# Tuning a nanobody against a TPR helical surface

The surface this nanobody covered was a patch of helices and connecting loops, with an exposed tryptophan and aliphatic side chains set among polar and acidic ones. It belongs to a TPR_REGION domain-containing protein from Protostomia, and the sequence may represent just one domain.

Target: MAISCLQESLKLDPTSGKSYYYLGRCFSVFGRAHDAFVAYRHSIDKSESSAETWCSIGVLYQQQQQPMDALQAFVCAIQLDEKLYSAWIDLGLLYEHYFQFRDALQCYRKAAEQKPGKCHACLFFAL

Starting nanobody: DVQLQASGGGSVQAGGSLRLSCVASQNIFSKAQSGWYRQVPGSQRERVALIMSTYIDYAGSVEGRFTISRDNAKNSIYLQMNNLKPEDSAVYYCRAQRKSDYWGQGTQVTVSS

Co-folded model of the target and the binder:
Amino acid sequence: MAISCLQESLKLDPTSGKSYYYLGRCFSVFGRAHDAFVAYRHSIDKSESSAETWCSIGVLYQQQQQPMDALQAFVCAIQLDEKLYSAWIDLGLLYEHYFQFRDALQCYRKAAEQKPGKCHACLFFAL
Amino acid sequence: DVQLQASGGGSVQAGGSLRLSCVASQNIFSKAQSGWYRQVPGSQRERVALIMSTYIDYAGSVEGRFTISRDNAKNSIYLQMNNLKPEDSAVYYCRAQRKSDYWGQGTQVTVSS
């Protein structure tokens, strides 16, 4: 249902980066990784939210057990917007998942700098 | 404000090569999502190549024939186009995206049979 609505919206406005972004998110939730990657690639052609899109690409790569590609995508997101809280958190979670706790802590410190107080849980994160 | 200047277009026979250049008025390509797009009259502009950090992606129709590269010291990106085909004829535009979206003025590529 949501996918059909987004696809019809894109027929009417094929330049909508937000629509492609949400389509990628929908495909990712339903486990359709290839379709999600295709949608995200279309989204990064638009001027909107490209740092957030690279961050979502990173999450998708991690879900596909491709941690080096995930790392590259999170780095791209941070280079586009070094103040993007979610990119620092997701990079930290990637490092933590692979037992790189020092690197994870550095990411969480950077995230805390962007939103002081909101990162209280980051210091107690024991994933 | 950043200005992008595209150059290197021209006419070649099928099978030929061209190298496009895009020079920025300031250092932007080191952190920007950058790429080359092309447009044939009456059609939508399509992405040909993308470069972001070490990530590079190509349209399927040009993969193996085109190569994007970046020279941060010269504030430039390039598109090396080999084994050109008539369907590659278009106006080619460079683009840089970070906080704003910048486009070059375009350079015409014409490939004859």

All structures and binding effects here were computed, and none was measured. Numbering is sequential along each chain, with no antibody scheme. Mutations are always in the binder, and each contact names the binder's residue first and the target's second.

At the start, CDR2 lay against target Trp54, Cys76 and Leu80. Framework Tyr37 and Arg47, along with CDR3 Arg95, gathered around target Asp45, while Gln33 in CDR1 reached Ile44 and Trp54.

## 1. S30T, M52V, Y55F

Ser30 in CDR1 had no stable contact. In CDR2, Met52 packed against target Trp54, Cys76 and Leu80, and Tyr55 against Trp54. The mutations were predicted to improve binding, and all were carried forward.

Val52 kept methionine's partners, Phe55 added packing on Gln72, and Thr30's backbone hydrogen-bonded to Gln79. A compact aliphatic residue and a hydroxyl-free ring may suit this largely nonpolar patch, though their contributions could not be separated.

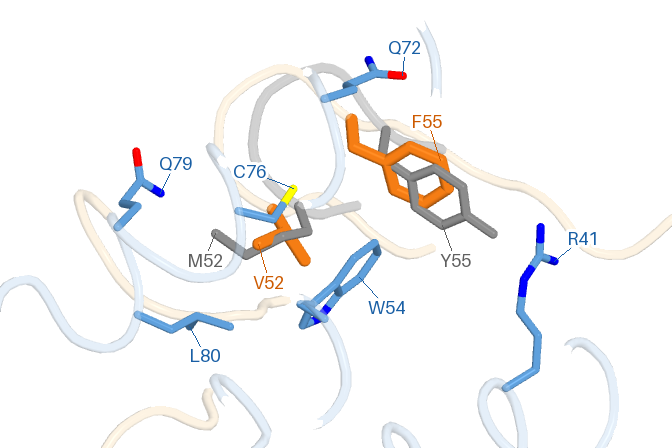
M52V and Y55F near target Trp54, Gln72, Cys76 and Leu80, with old side chains gray, new ones orange and target residues blue. The close-ups each come from a single predicted structure, whose polar contacts are dashed; the description keeps to bonds found in a majority of the models.

## 2. Q33S, S53N, D101T

Gln33 hydrogen-bonded to target Ser50, Trp54 and the Ile44 backbone. Ser53 in CDR2 grazed Val75, Cys76 and Gln79, and Asp101 in CDR3 rested on Glu48. This candidate was predicted to perform far worse than the best design so far.

Ser33 bonded to Ser49 instead, Asn53 packed against Gln79, and Thr101 had no lasting partner. Tyr37 and Arg95 both lost their bonds to Asp45, so this combination may have unsettled the polar network.

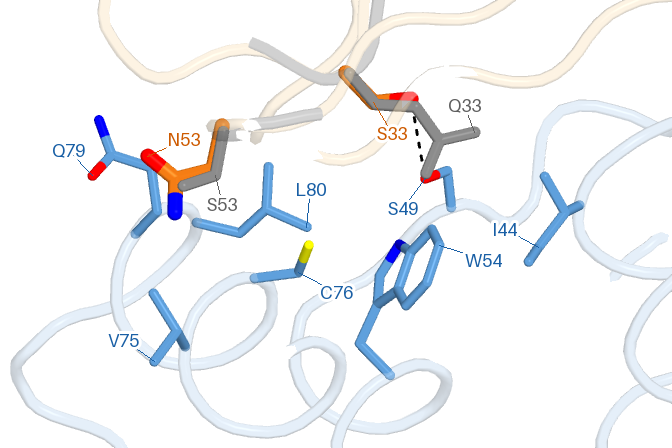
Q33S and S53N with target Ile44, Ser49, Trp54 and Gln79.

## 3. K31Q, A32G, L50I

In CDR1, Lys31 packed against target Gln79 and formed a salt bridge with Glu82, while Ala32 brushed Leu80. Leu50 in CDR2 lightly touched Ile44 and Trp54. Predicted affinity was much lower than for the best design so far.

Gln31 and the Gly32 backbone contacted Gln79, and Ile50 skimmed Trp54. Neutral glutamine could not keep the salt bridge, a plausible cost, and Val52 also slipped off Leu80.

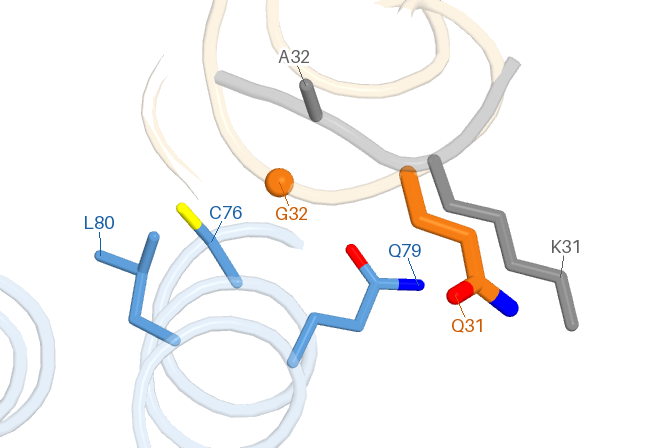
K31Q and A32G by target Cys76, Gln79 and Leu80, with the old binder overlaid on the new pose.

## 4. V52I, S53I

Val52 sat against target Trp54, Cys76 and Leu80, and Ser53 just reached Val75, Cys76 and Gln79. Set against the best design so far, the candidate's modelled binding was judged far worse.

No reliable pose emerged. Adjacent isoleucines, both branched close to the backbone, might have crowded the loop, but that remained a guess.

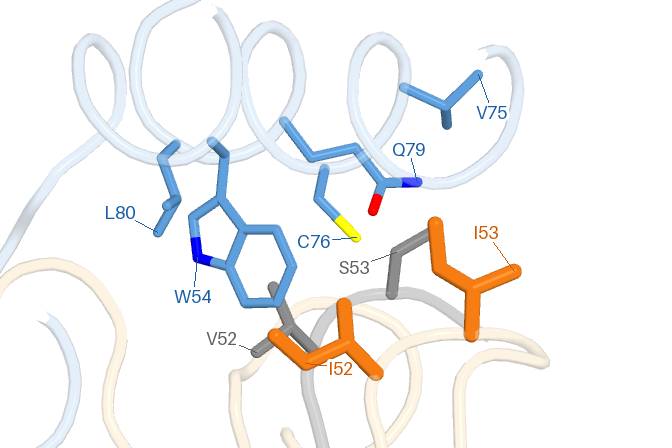
V52I and S53I with target Trp54, Val75, Cys76, Gln79 and Leu80.

## 5. R95G, D101E

In CDR3, Arg95 hydrogen-bonded to the backbone of target Asp45, and Asp101 lay on Glu48. These mutations sharply decreased predicted affinity.

Gly95 held nothing, Glu101 only grazed Ser47, and Tyr37 lost Asp45. Removing a positive hydrogen-bond donor while keeping a carboxylate probably suited this acidic stretch poorly.

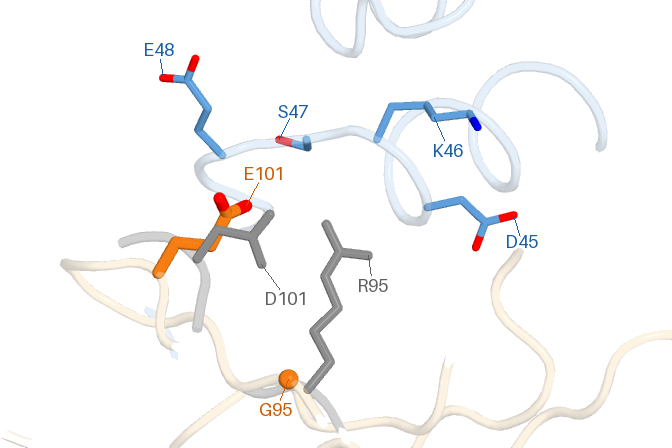
R95G and D101E beside target Asp45, Lys46, Ser47 and Glu48.

## 6. K31I, Q33M, S100Y

Lys31 engaged target Gln79 and Glu82, Gln33 bonded to Ile44, Ser50 and Trp54, and Ser100 in CDR3 brushed Glu48. The mutations were expected to weaken binding greatly.

The binder could not be placed with confidence. Isoleucine cannot form a salt bridge, so losing Lys31 was one suspect.

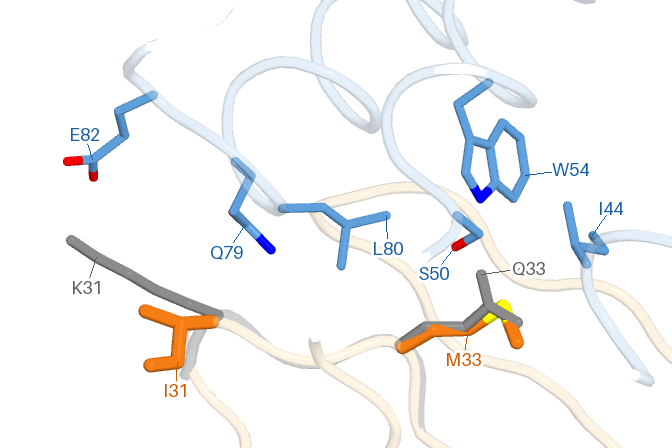
Q33M and K31I overlaid on the earlier pose, near target Ile44, Trp54, Gln79 and Glu82.

## 7. L50V, S53H

Both CDR2 residues made only glancing contact, Leu50 with target Ile44 and Trp54, and Ser53 with Val75, Cys76 and Gln79. The candidate performed worse in prediction than the best design so far.

Val50 lost touch with the target. His53 packed against Val75 and Gln79, while Thr30 and Lys31 let go of Gln79. The ring may have displaced CDR1, even though Arg98 gained a salt bridge to Glu82.

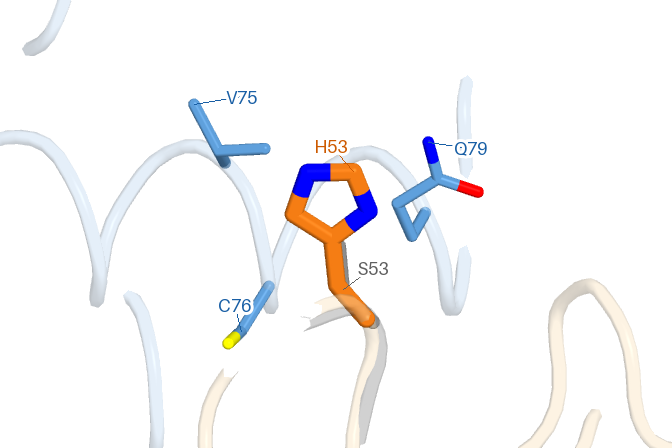
S53H beside target Val75, Cys76 and Gln79.

## 8. L50Y, F55Y, R98L

Leu50 skimmed target Ile44 and Trp54, and Phe55 packed against Trp54 and Gln72. Arg98 in CDR3 lay on Leu80 and bonded to the Gln79 and Leu80 backbone. Computed affinity fell far below that of the best design so far.

The model found no dependable arrangement. Leucine's side chain cannot donate arginine's hydrogen bonds, though either tyrosine could also have contributed.

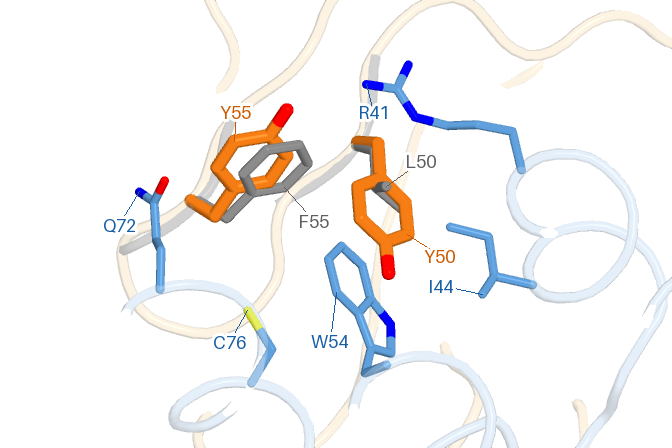
F55Y and L50Y overlaid on the earlier pose, near target Ile44, Trp54 and Gln72.

## 9. L50I, F55Y, R95K

Leu50 and Phe55 again bordered target Trp54, and Arg95 held the Asp45 backbone. Predicted binding was judged much worse than in the best design so far.

Tyr55 kept phenylalanine's partners and Ile50 grazed Ile44. Lys95 bonded to Ser47 instead of Asp45, and Tyr37 lost Asp45, as it had alongside glycine at 95. That suggested arginine's broad guanidinium group mattered beyond its charge.

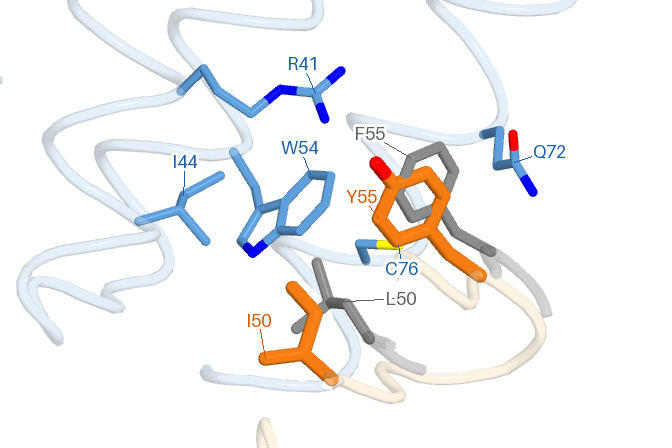
F55Y and L50I with target Ile44, Trp54, Gln72 and Cys76.

## 10. T30S, K31L, K99R

Thr30's backbone bonded to target Gln79, Lys31 contacted Gln79 and Glu82, and Lys99 in CDR3 brushed Glu48. The mutations cut expected affinity steeply.

No convincing pose remained. T30S and K99R were chemically conservative, leaving the lost charge at 31 as the likeliest, though unproven, cause.

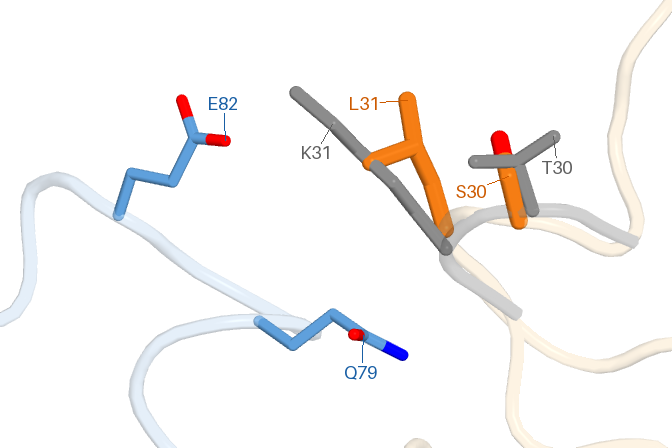
K31L and T30S overlaid on the earlier pose, near target Gln79 and Glu82.

## 11. K31N, Q97Y, R98A

Lys31 paired with target Glu82. In CDR3, Gln97 bonded to the backbone of Ile44 and Ser47, and Arg98 to that of Gln79 and Leu80. The mutations were predicted to weaken binding severely.

The placement was too uncertain to read. Replacing several long polar side chains probably removed too much anchoring at once.

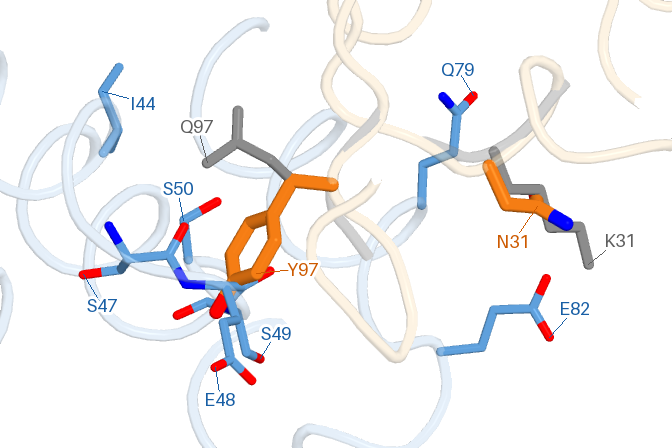
Q97Y and K31N overlaid on the earlier pose, near target Ile44, Ser47, Gln79 and Glu82.

## 12. K31Q, T54H, R98L

Lys31 and Arg98 held the target's Gln79 to Glu82 segment, while Thr54 in CDR2 grazed Gln72. The candidate was modelled as performing worse than the best design so far.

The binder adopted a different pose. Gln31 contacted Met68 and Gln72, His54 bonded to Tyr61, and Leu98 packed against Met68 and Leu71. Losing both positive residues may have released it from the original site.

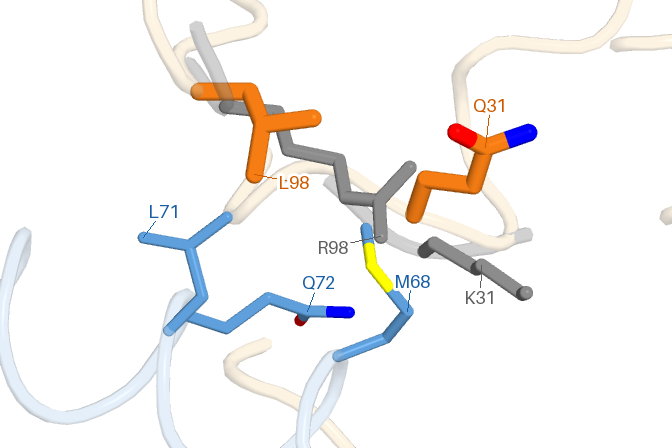
R98L and K31Q by target Met68, Leu71 and Gln72, with the old binder overlaid on the new pose.

## 13. L50I, S53A

Leu50 lightly met target Ile44 and Trp54, as Ser53 did Val75, Cys76 and Gln79. Predicted affinity was lower than for the best design so far.

Ile50 only brushed Ile44. Ala53 packed against Gln79, but Lys31 lost its packing there and Arg98 its backbone bond, so the new contact apparently did not repay the losses.

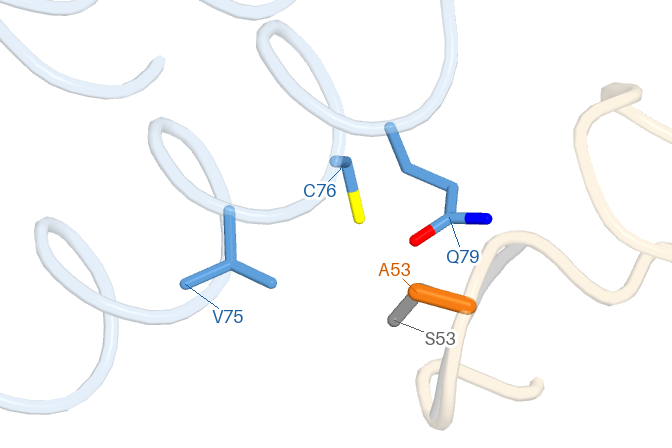
S53A beside target Val75, Cys76 and Gln79.

## 14. S53N, D101T

Ser53 hovered by target Val75, Cys76 and Gln79, and Asp101 packed against Glu48. Computed binding was judged better than in the best design so far, and both mutations were kept.

Asn53 packed against Gln79. Thr101 hydrogen-bonded to Glu48, plausibly replacing repulsion between like charges with attraction. Framework Gln44 and Arg47 gained bonds to Lys46 and the Arg41 backbone respectively, although Thr30 lost its bond to Gln79. Candidate 2 differed only by Q33S, which was therefore harmful in that setting.

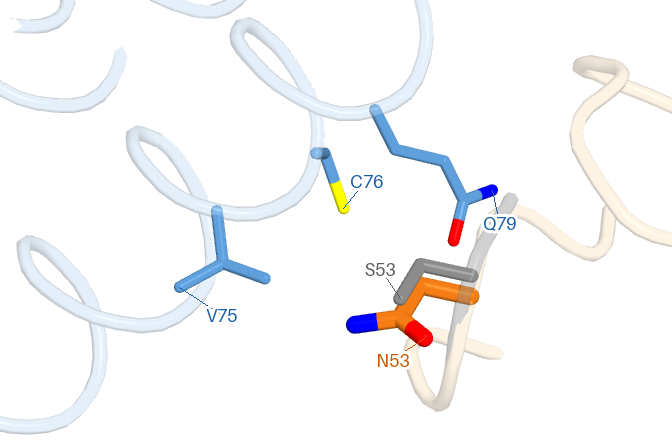
S53N beside target Val75, Cys76 and Gln79.

## 15. A32D, Q97T, R98L

Ala32 brushed target Gln79 and Leu80, and Gln97 lay along Glu48, Ser49 and Ser50. Arg98 held Gln79 and Leu80 and now formed a salt bridge with Glu82. The mutations greatly decreased modelled affinity.

No trustworthy complex resulted. Adding an acid while removing a base likely suited the region around target Glu82 badly, and threonine lacks glutamine's reach.

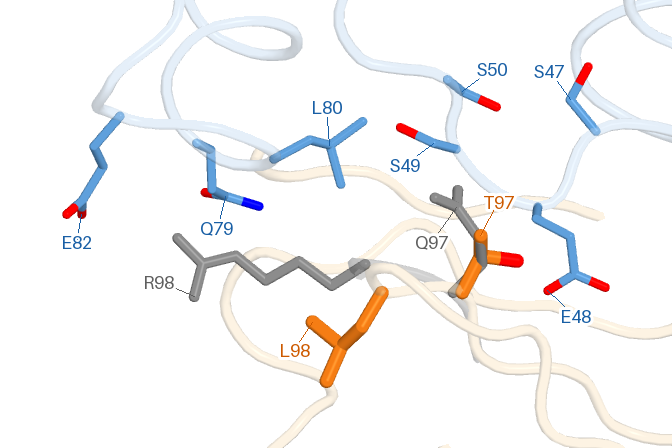
Q97T and R98L overlaid on the earlier pose, near target Glu48, Ser50, Leu80 and Glu82.

## 16. T30L, Q33S, S100R

Thr30 grazed target Gln79, and Ser100 grazed Glu48. Gln33 bonded to Trp54 and the Ile44 backbone and packed against Leu80. The mutations were predicted to improve binding and were carried forward.

Leu30, Ser33 and Arg100 only skimmed Gln79, Leu80 and Glu48 respectively, so direct contacts did not explain the gain. Gln97 picked up the Ile44 backbone, and Thr101 shifted toward backbone bonds with Ser47 and Glu48. Arg100 may have complemented the nearby negative charge. Given candidate 2, the effect of Q33S seemed to depend on its accompanying mutations.

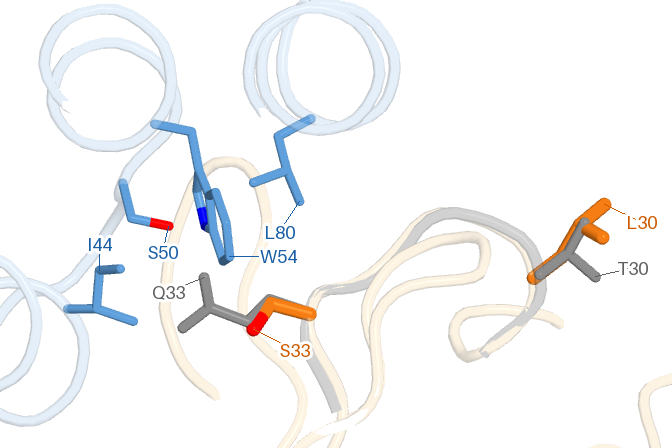
Q33S and T30L with target Ile44, Ser50, Trp54 and Leu80.

## 17. L30I, T54D

Leu30 made slight contact with target Gln79, and Thr54 with Gln72. The candidate was expected to perform far worse than the best design so far.

It had no well-defined pose. Such light contacts did not explain the drop, although aspartate is costly to strip of water without a partner.

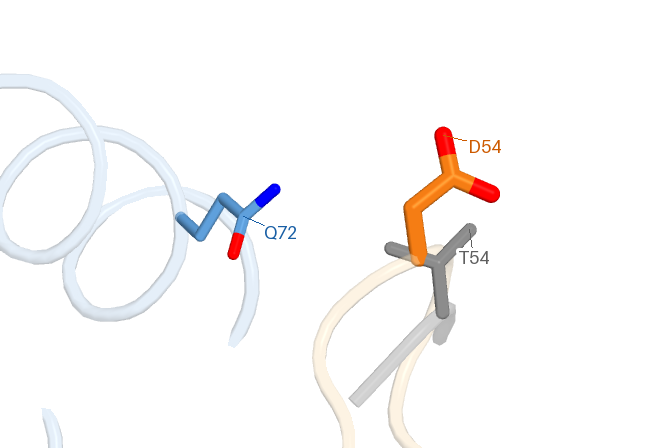
T54D beside target Gln72.

## 18. L30F, K31M, Q97L

Leu30 brushed target Gln79, and Lys31 engaged Gln79 and Glu82. Gln97 bonded to Ser50 and the Ile44 and Ser47 backbone, and packed along Glu48 and Ser49. Predicted affinity was much lower than for the best design so far.

No pose could be trusted. Methionine and leucine offer similar bulk to the residues they replaced, but lack the polar ends this surface probably needed.

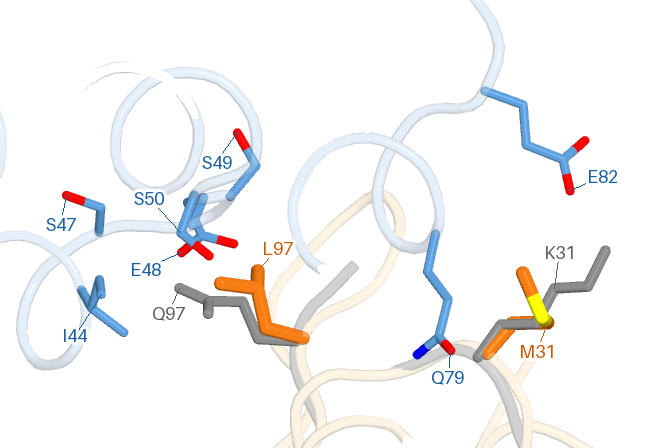
Q97L and K31M overlaid on the earlier pose, near target Ile44, Ser47, Ser50 and Glu82.

## The resulting design

Candidate 16 was the best overall, with a confidently modelled interface and far better predicted binding than the start. It carried S30L, Q33S, M52V, S53N, Y55F, S100R and D101T.

Final nanobody: DVQLQASGGGSVQAGGSLRLSCVASQNIFLKASSGWYRQVPGSQRERVALIVNTFIDYAGSVEGRFTISRDNAKNSIYLQMNNLKPEDSAVYYCRAQRKRTYWGQGTQVTVSS

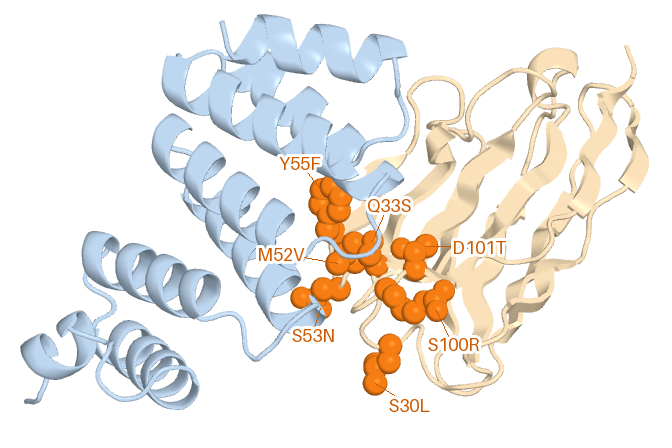
The whole final complex, with the target pale blue, the binder pale orange and side chains that differ from the start as orange spheres.

## What this target wants

The predictions favored a nonpolar contact flanked by polar anchors, although mutations always came in groups, so most single-position preferences are inferences. Compact Val52 and aromatic Phe55 covered the target's Trp54 patch, with Asn53 against Gln79.

On one side, long positive side chains were favored: Lys31 paired with target Glu82, and Arg98 held the Gln79 and Leu80 backbone. On the other, Tyr37, Arg47 and Arg95 surrounded target Asp45, while the neutral hydrogen-bonding residues Gln97 and Thr101 followed the Ser47 to Ser50 loop.

The predictions argued against replacing binder Lys31, Arg95, Gln97 or Arg98, and against changing Leu50 despite its light contact, since every candidate that did so fared worse. They also disfavored candidates that introduced acids at 32, 54 or 101, or that traded the established hold on target Gln79 for new packing from position 53.